The site on this TusA-related sulfurtransferase from Eubacteriales posed a mixed chemical problem: aromatic and aliphatic side chains lay beside acidic and basic ones, so a binder had to cover greasy surface while accommodating nearby charges. All structures and binding effects described here were computed, and none was measured in an experiment.

Target sequence: MIQRRMTLDHPIGLHDVRKVVERIKNIGEGEELVIQMSSQDSFRAEGIFSVLDKKDYQWTAKGGHDGNDYYIVARKR

Starting antibody Fv: VH: EVQLVQSGAEVKKPGDSLKISCKGSGYTFTTPNIGWVRQKPGKGLEWMGIIAPAFTVTRYSPSSLGQVSISVDKSISTAYLQWSSLKASDTAMYYCARRIAQTEFTEPSYAFAYWGQGTLVTVSS VL: QSVLTQPPSVSAAPGQKVTISCSGSNSNIGKNGVSWYQQLPETAPKLLIYENNQRPSGIPDRFSGSKSGTSATLGITGLQTGDEADYYCGTHDASTKEDVFGTGTKVTVL

The predicted pose of the binder on its target:
């Protein structure tokens, strides 16, 4: 599994949702996208989850062990 | 259609434990945040807290912190509000509420577009 | 605990217009969109307005919203007996990271 990475700057907004939409176009079979974000945005990621679902990507969400960063890991379903 | 269906009314005594539920349907449960709002008799709406099911992260109002627990069971698309020891002052209507849908074409919004029917909790001796 | 201030009550005759003010702060109304909720007697709240002036599908255009600085206003024109309800503003406070509701306004149709 090849990991591709991107980082979203706090605060997450519509611009970031659109970045994710453009980025996942380049994520194919055998690859996954790791989206890093601030834990301060843990309640602001709804649009990202919605576009991943709409574009038929499976995803999981997880926090970093130090509590500073959160991650969304997405791959083509 | 999006629906939030809450558990039925409860009549309890001070000191009782209680867990009330809010089952979501018609959408991907883990995507949006779910809040809890209480309304004491004759009073206004009071935000109690919110959960992001995807991260299993909660945020509480100062008055709710340490007094109540918000949780989810993702496998059955259900959010919970739970007390370990009820007080008479917990007598209220409790609503769960879900954020308005967000898309790649709309700015984020904190509005609550979907509401459960409410769970009346009466705590009396 | 943050709270948004609303008048306790307003009233008018059928067909008239009422307005409901909602006063907050730079950290809540000044930073985030305002929503308005109608609560008919013994029912759950219903979203009327979000993001200051947007109506969800099914809300008639006689309900309108606006925001200026740290204050917001709900307008109801063509007042009907079915509009007799409690009305709440709501927003997010960026400083406390809490959702916050207004104190509520009872609309009475005379």
């Amino acid at each position: 599994m090849i990991q591709r990475r991107m980082t979203l700057d706090h605060p997450i907004g519509l611009h970031d949702v659109r970045k994710v939409v453009e980025r996942i176009k380049n994520i194919g079979e055998g690859e996954e996208l790791v989206i890093q974000m601030s834990s301060q945005d843990s309640f602001r990621a709804e649009g990202i989850f919605s576009v991943l679902d709409k574009k038929d990507y499976q995803w999981t969400a997880k926090g970093g062990h130090d509590g500073n960063d959160y991650y969304i890991v997405a791959r083509k379903r | 259609e999006v629906q939030l269906v809450q558990s039925g009314a409860e009549v309890k005594k001070p000191g009782d434990s209680l867990k009330i539920s809010c089952k979501g349907s018609g959408y991907t449960f883990t995507t949006p945040n779910i809040g809890w709002v209480r309304q004491k008799p004759g009073k206004g709406l009071e935000w109690m807290g919110i959960i992001a099911p995807a991260f299993t992260v909660t945020r509480y109002s100062p008055s709710s912190l340490g007094q109540v627990s918000i949780s989810v069971d993702k496998s059955i698309s259900t959010a919970y509000l739970q007390w370990s020891s009820l007080k008479a002052s917990d007598t209220a209507m409790y609503y769960c509420a879900r954020r308005i849908a967000q898309t790649e074409f709309t700015e984020p919004s904190y509005a609550f577009a979907y509401w459960g029917q409410g769970t009346l909790v009466t705590v009396s001796s | 605990q943050s709270v948004l201030t609303q008048p306790p009550s307003v009233s008018a005759a059928p067909g008239q217009k009422v307005t409901i003010s909602c006063s907050g702060s730079n950290s809540n109304i000044g930073k985030n969109g305002v929503s308005w909720y109608q609560q008919l007697p013994e029912t759950a709240p219903k979203l009327l307005i979000y993001e200051n002036n947007q109506r969800p599908s099914g809300i008639p255009d006689r309900f309108s919203g606006s925001k200026s600085g740290t204050s917001a206003t709900l307008g109801i024109t063509g007042l009907q007996t079915g509009d007799e309800a409690d009305y709440y503003c709501g927003t997010h406070d960026a400083s406390t990271k809490e959702d916050v509701f207004g104190t509520g306004t009872k609309v009475t149709v005379l």

Numbering ran sequentially along each chain, without an antibody scheme. In the starting design, the first lead, heavy-chain CDR-H2 met the target's aromatic residues F43, F49, W59 and Y70. CDR-H1 lay along the target helix bearing E46 and D53, and CDR-H3 reached target L14, R18 and R44. No light-chain residue made a notable contact.

## Design 1: positions 51 and 54

The heavy-chain mutations were I to F at position 51, which grazed target F43, and A to V at position 54, which rested against target F49 and W59. The calculation disfavored the pair. Both new residues kept those partners, but amid shifts elsewhere, hydrogen bonds from heavy-chain T31 to target D53 and from the heavy-chain N33 backbone to target E46 disappeared. Added bulk may have displaced CDR-H1.

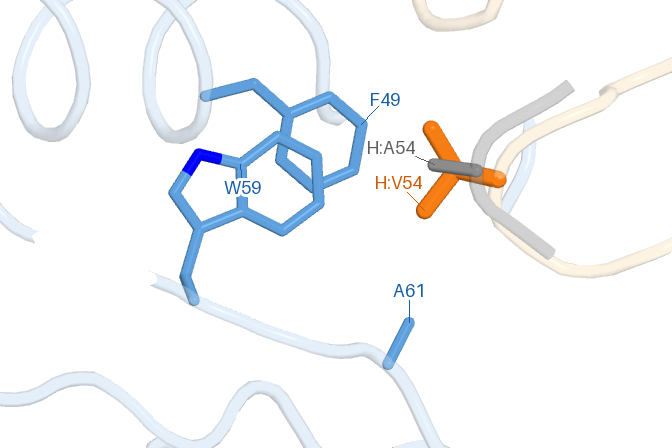
Heavy-chain A to V at position 54 beside target F49, W59 and A61, with the old side chain gray, the new one orange and the target blue. Dashes in these pictures mark polar contacts in a single prediction; a bond that most other predictions lack is treated as absent in the text.

## Design 2: positions 52 and 110

This design combined heavy-chain A to D at position 52 with Y to R at position 110. The alanine had touched target F43, and the tyrosine had hydrogen-bonded to target R44. A large loss was predicted, with no reliable binding geometry. Either a carboxylate against an aromatic ring or an arginine facing another could have been responsible.

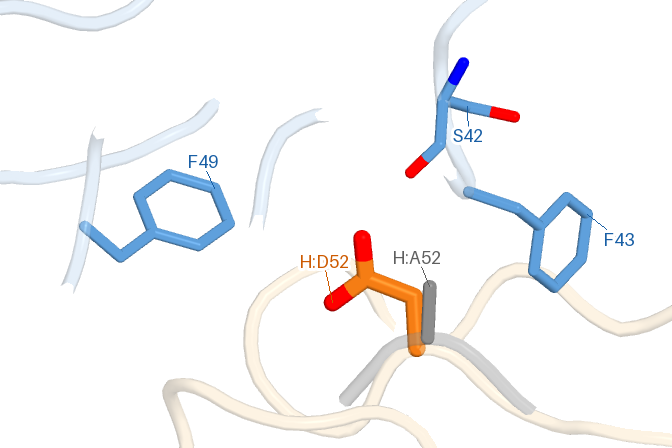
Heavy-chain A to D at position 52, overlaid on the earlier pose near target S42, F43 and F49.

## Design 3: positions 32 and 108

Heavy-chain P to H at position 32 accompanied P to I at position 108. The former proline had only brushed target E46, while the latter lay against target G13. The modelled interaction got stronger, and this design became the current lead.

Heavy-chain H32 hydrogen-bonded to target E46, and I108 settled against target R44. These gains apparently outweighed the contacts that heavy-chain T31 lost with target S50 and D53, and heavy-chain E104 with target V21. Neither mutation could be credited alone.

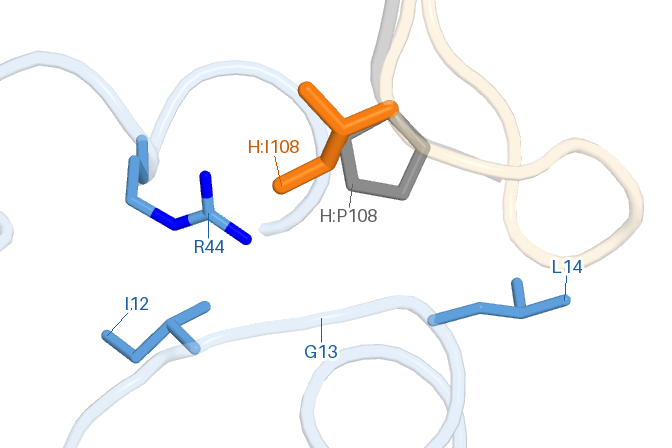
Heavy-chain P to I at position 108, with target I12, G13, L14 and R44.

## Design 4: position 55

Heavy-chain F to W at position 55 enlarged a ring nestled among target M37, S42, F49, A61 and Y70. The mutation was predicted to be about neutral and was not kept. Tryptophan retained those neighbors, reached target K62, Y71 and I72, and hydrogen-bonded to the S42 backbone, while heavy-chain T30 lost touch with target W59. The pocket evidently had room, but extra contacts brought no clear advantage.

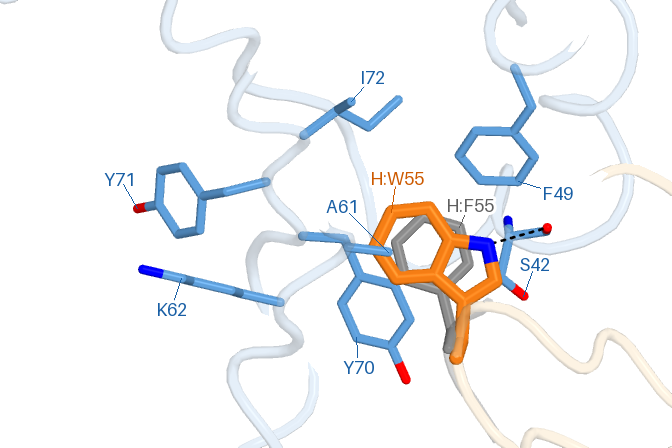
Heavy-chain F to W at position 55, among target residues including S42, F49 and Y70.

## Design 5: position 33

Heavy-chain N to R at position 33 replaced a residue that hydrogen-bonded to the target F43 backbone and, through both side chain and backbone, to target E46. The design came out far behind in the prediction and could not be placed confidently. Although its charge complemented glutamate, arginine was probably too long for this close-fitting network.

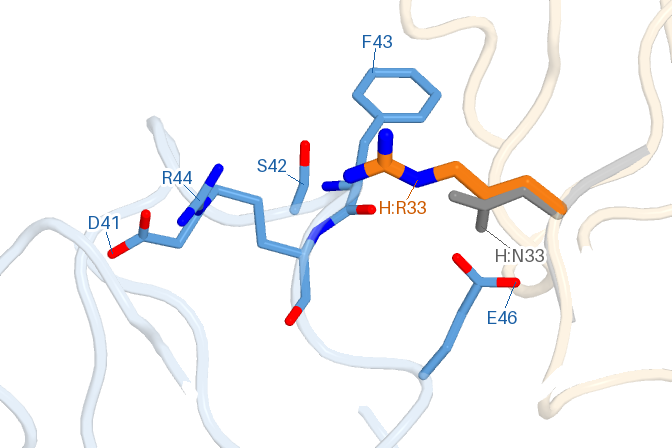
Heavy-chain N to R at position 33, overlaid on the earlier pose near target F43, R44 and E46.

## Design 6: position 32

Heavy-chain H to Y at position 32 exchanged the histidine bonded to target E46. This was predicted to be deleterious. Tyrosine hydrogen-bonded to target S50 instead, target D53 traded its bond with heavy-chain T28 for one with T31, and heavy-chain T30 left target W59. The longer side chain seemed to favor a less useful arrangement of the loop.

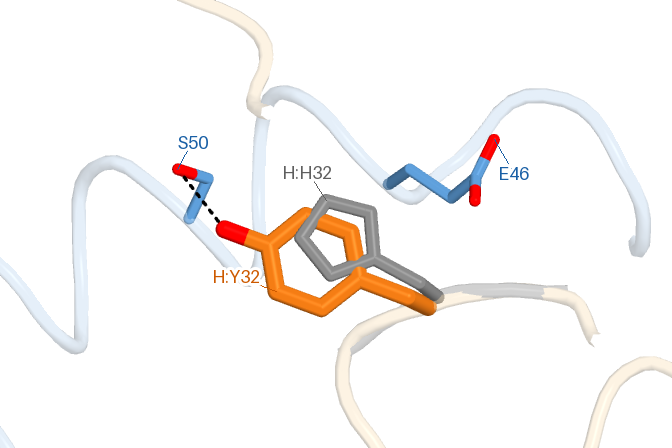
Heavy-chain H to Y at position 32, beside target E46 and S50.

## Design 7: position 108

Heavy-chain I to N at position 108 put an amide where isoleucine had leaned on target R44. The modelled interaction became much weaker. Asparagine only skimmed target I12, G13, L14 and R44, suggesting that this spot rewarded nonpolar packing, perhaps against the arginine's hydrocarbon stem.

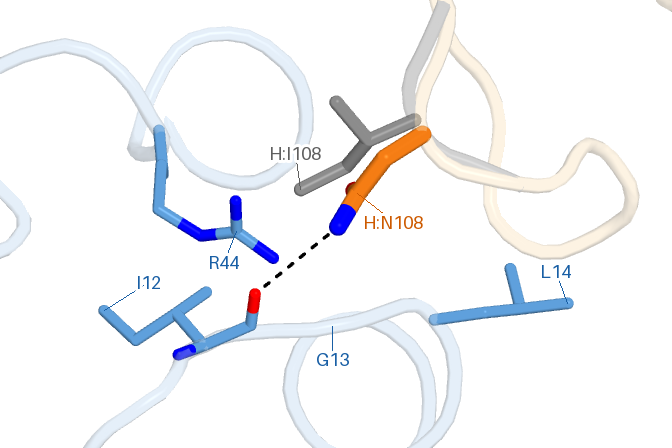
Heavy-chain I to N at position 108, with target I12, G13, L14 and R44.

## Design 8: positions 59 and 110

The heavy-chain mutations were R to F at position 59, which contacted target F43, and Y to Q at position 110, which hydrogen-bonded to target R44. The result was a predicted loss. Phenylalanine still met F43, but glutamine gave up the bond and heavy-chain I108 no longer rested on R44. Loosening around that arginine plausibly outweighed new contacts made by heavy-chain H32 and R99.

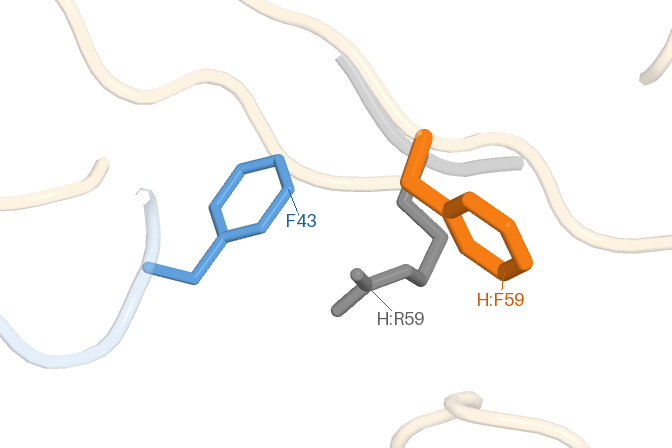
Heavy-chain R to F at position 59, next to target F43.

## Design 9: positions 55 and 105

Heavy-chain F to P at position 55 came with F to W at position 105. The first phenylalanine had occupied the pocket by target F49 and Y70, and the second had grazed target L14 and R18. The calculation strongly disfavored the combination and gave no dependable complex. Proline likely emptied the pocket or distorted the loop, though its effect was not isolated.

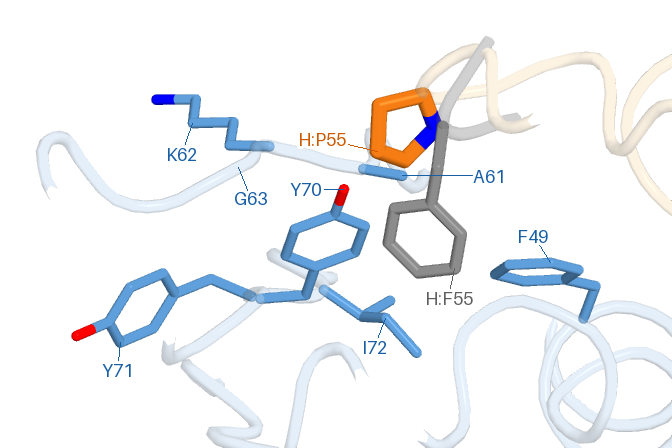
Heavy-chain F to P at position 55, overlaid on the earlier pose near target F49, A61 and Y70.

## Design 10: position 33

Heavy-chain N to D at position 33 altered the partner of target E46 and the F43 backbone while preserving its size. The predicted loss was large, and the binding mode became uncertain. Aspartate lacked the amide's hydrogen-bond donor and would have faced another acid. Together with the arginine result, this suggested a need for a compact, neutral donor.

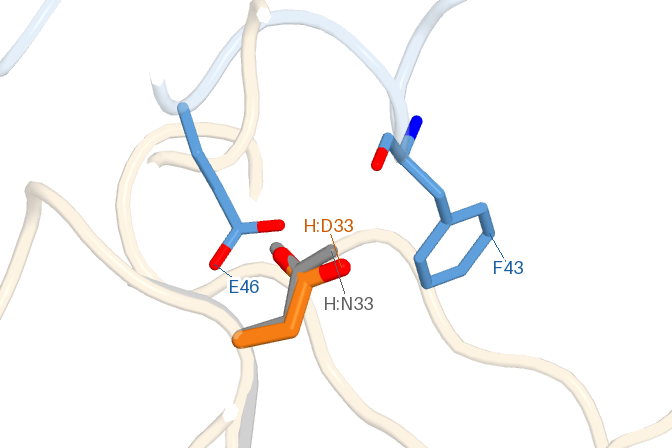
Heavy-chain N to D at position 33, overlaid on the earlier pose beside target F43 and E46.

## Design 11: positions 32 and 103

Heavy-chain H to N at position 32 was paired with T to F at position 103. Histidine had bonded to target E46, and threonine had lightly touched target L14. This design fell far behind the current lead in the prediction. Both contacts survived, however, and modest CDR-H1 shifts around target D53 and W59 did not explain so large a drop.

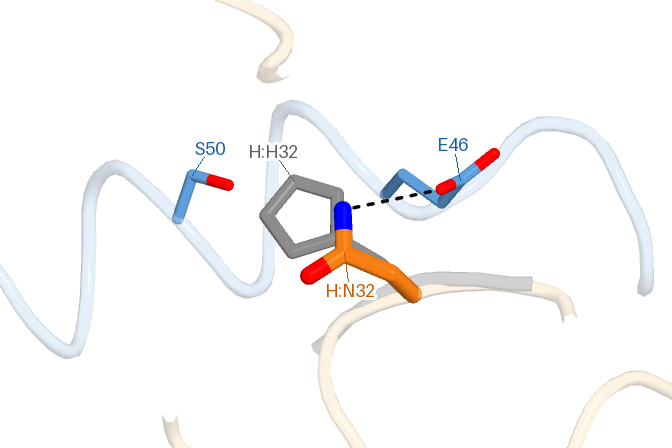
Heavy-chain H to N at position 32, with target E46 and S50.

## Design 12: position 55

Heavy-chain F to H at position 55 changed the ring lying against target M37, F49 and Y70. It was predicted to be strongly deleterious, and no trustworthy pose emerged. Aromaticity alone seemed insufficient, with histidine probably too small and polar for the pocket.

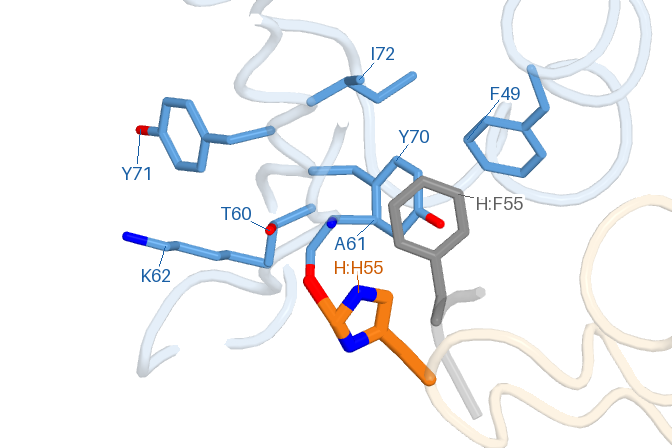
Heavy-chain F to H at position 55, near target F49, A61 and Y70.

## Design 13: positions 58 and 99

This design carried heavy-chain T to V at position 58, at the fringe of target F43, and R to L at position 99, against target E46. The modelled interaction weakened sharply, leaving the antibody's placement unresolved. Removing a positive charge beside E46 was a plausible cause, but the valine could also have contributed.

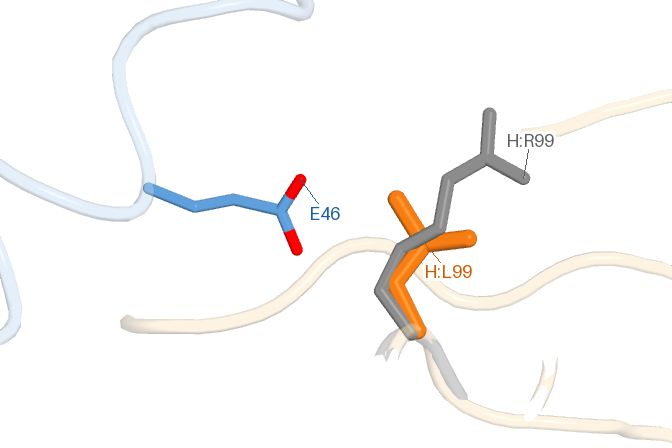
Heavy-chain R to L at position 99, overlaid on the earlier pose beside target E46.

## Design 14: position 104

Heavy-chain E to R at position 104 reversed the charge of a residue that touched target V51 and bonded through its own backbone to target R18. The mutation was disfavored by the calculation. Arginine found no lasting target contact, possibly because the target's nearby R18 and K54 repelled it.

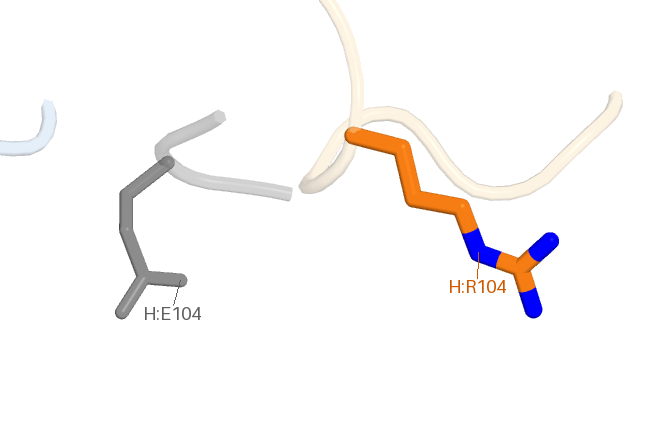
Heavy-chain E to R at position 104, with the old binder overlaid on the new pose and no target residue close enough to draw.

## Design 15: positions 55 and 106

Heavy-chain F to Q at position 55, in the pocket by target F49 and Y70, was combined with T to N at position 106, which had brushed target L14. A large predicted loss followed, without a convincing complex. Putting a polar amide in the hydrophobic pocket was the likelier cause, although the mutations were not separated.

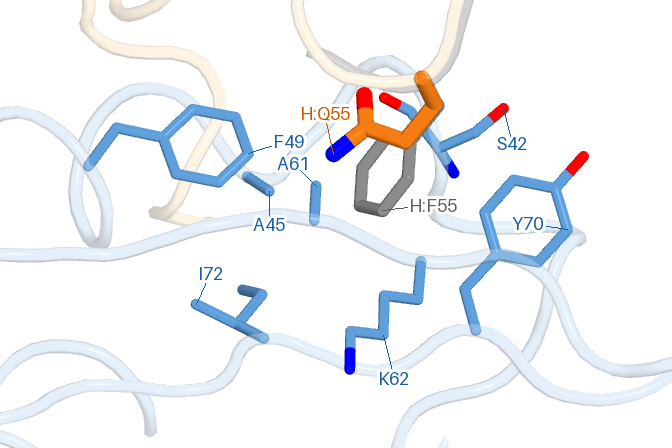
Heavy-chain F to Q at position 55, overlaid on the earlier pose near target S42, F49 and Y70.

## Design 16: position 52

Heavy-chain A to L at position 52 added bulk where a methyl group had met target F43. The calculation heavily disfavored it and could not settle on a pose. Since the design with aspartate here had also fared badly, limited space was a reasonable common explanation.

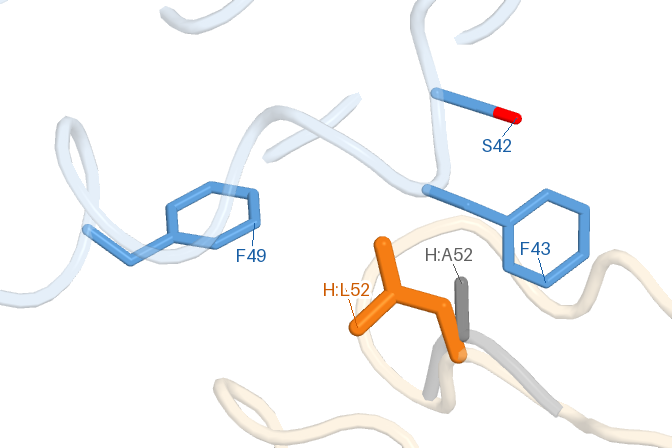
Heavy-chain A to L at position 52, with target S42, F43 and F49.

## Design 17: position 55

Heavy-chain F to M at position 55 substituted a flexible nonpolar chain for the ring among target M37, F49 and Y70. The prediction put it far behind, with no secure binding geometry. Hydrophobicity alone apparently could not replace a broad, rigid ring.

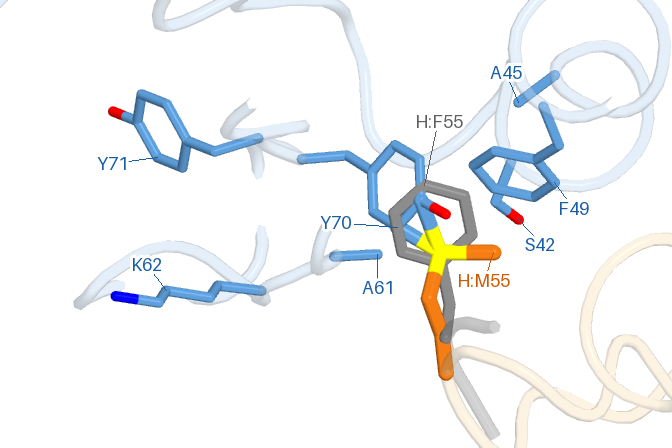
Heavy-chain F to M at position 55, near target S42, F49, A61 and Y70.

## Design 18: position 28

Heavy-chain T to R at position 28 lengthened a residue that touched and hydrogen-bonded to target D53. It was predicted to be beneficial and was carried forward.

Arginine formed a salt bridge with D53, lay against target W59 and hydrogen-bonded to its backbone. Heavy-chain T30 lost its W59 contact, while heavy-chain T31 regained target D53 and heavy-chain E104 regained target V21. Arginine's reach and charge pairing probably outweighed its proximity to the like-charged target R77.

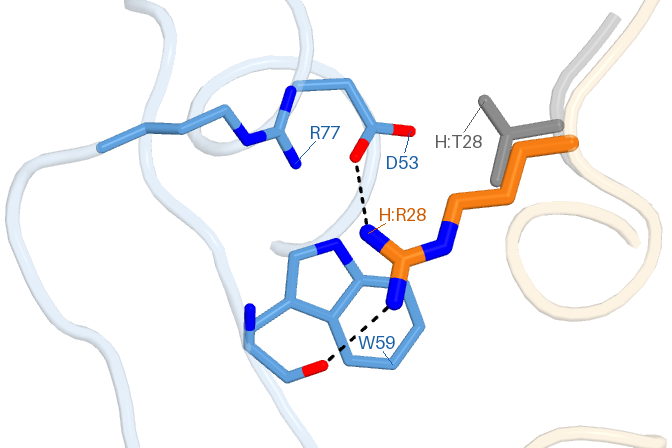
Heavy-chain T to R at position 28, with target D53, W59 and R77.

## The resulting design and the site's preferences

The best design came out far ahead of the start in the prediction, with a confidently modelled interface. It carried heavy-chain T to R at position 28, P to H at position 32 and P to I at position 108.

Final sequence: VH: EVQLVQSGAEVKKPGDSLKISCKGSGYRFTTHNIGWVRQKPGKGLEWMGIIAPAFTVTRYSPSSLGQVSISVDKSISTAYLQWSSLKASDTAMYYCARRIAQTEFTEISYAFAYWGQGTLVTVSS VL: QSVLTQPPSVSAAPGQKVTISCSGSNSNIGKNGVSWYQQLPETAPKLLIYENNQRPSGIPDRFSGSKSGTSATLGITGLQTGDEADYYCGTHDASTKEDVFGTGTKVTVL

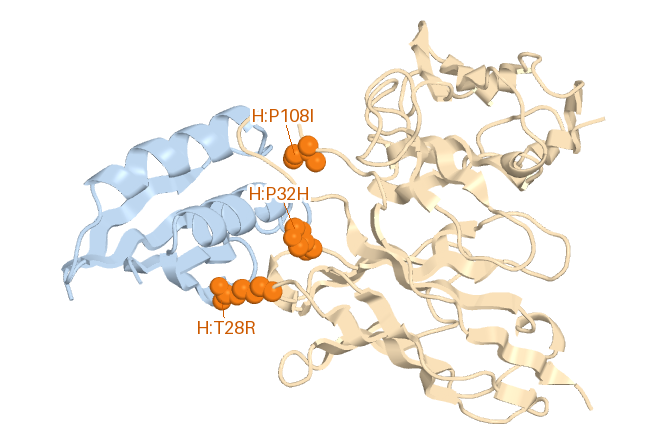
The whole final complex, with the target pale blue, the binder pale orange and the mutated side chains as orange spheres.

At the core, the predictions favored a large, mostly nonpolar aromatic, F or W, at heavy-chain position 55, a small residue at 52 against target F43, and asparagine at 33 bridging target F43 and E46. Around it, they favored heavy-chain arginine at 28 for target D53 and W59, nonpolar isoleucine at 108 for target R44, and glutamate over arginine at 104. Histidine was preferred to tyrosine at heavy-chain 32, although it was not among the final model's main contacts. Support for keeping heavy-chain R99 and Y110 came only from paired mutations.

The calculations argued against extra bulk at heavy-chain 52, a long or acidic residue at 33, a small polar one at 108, and a smaller or nonaromatic replacement at 55.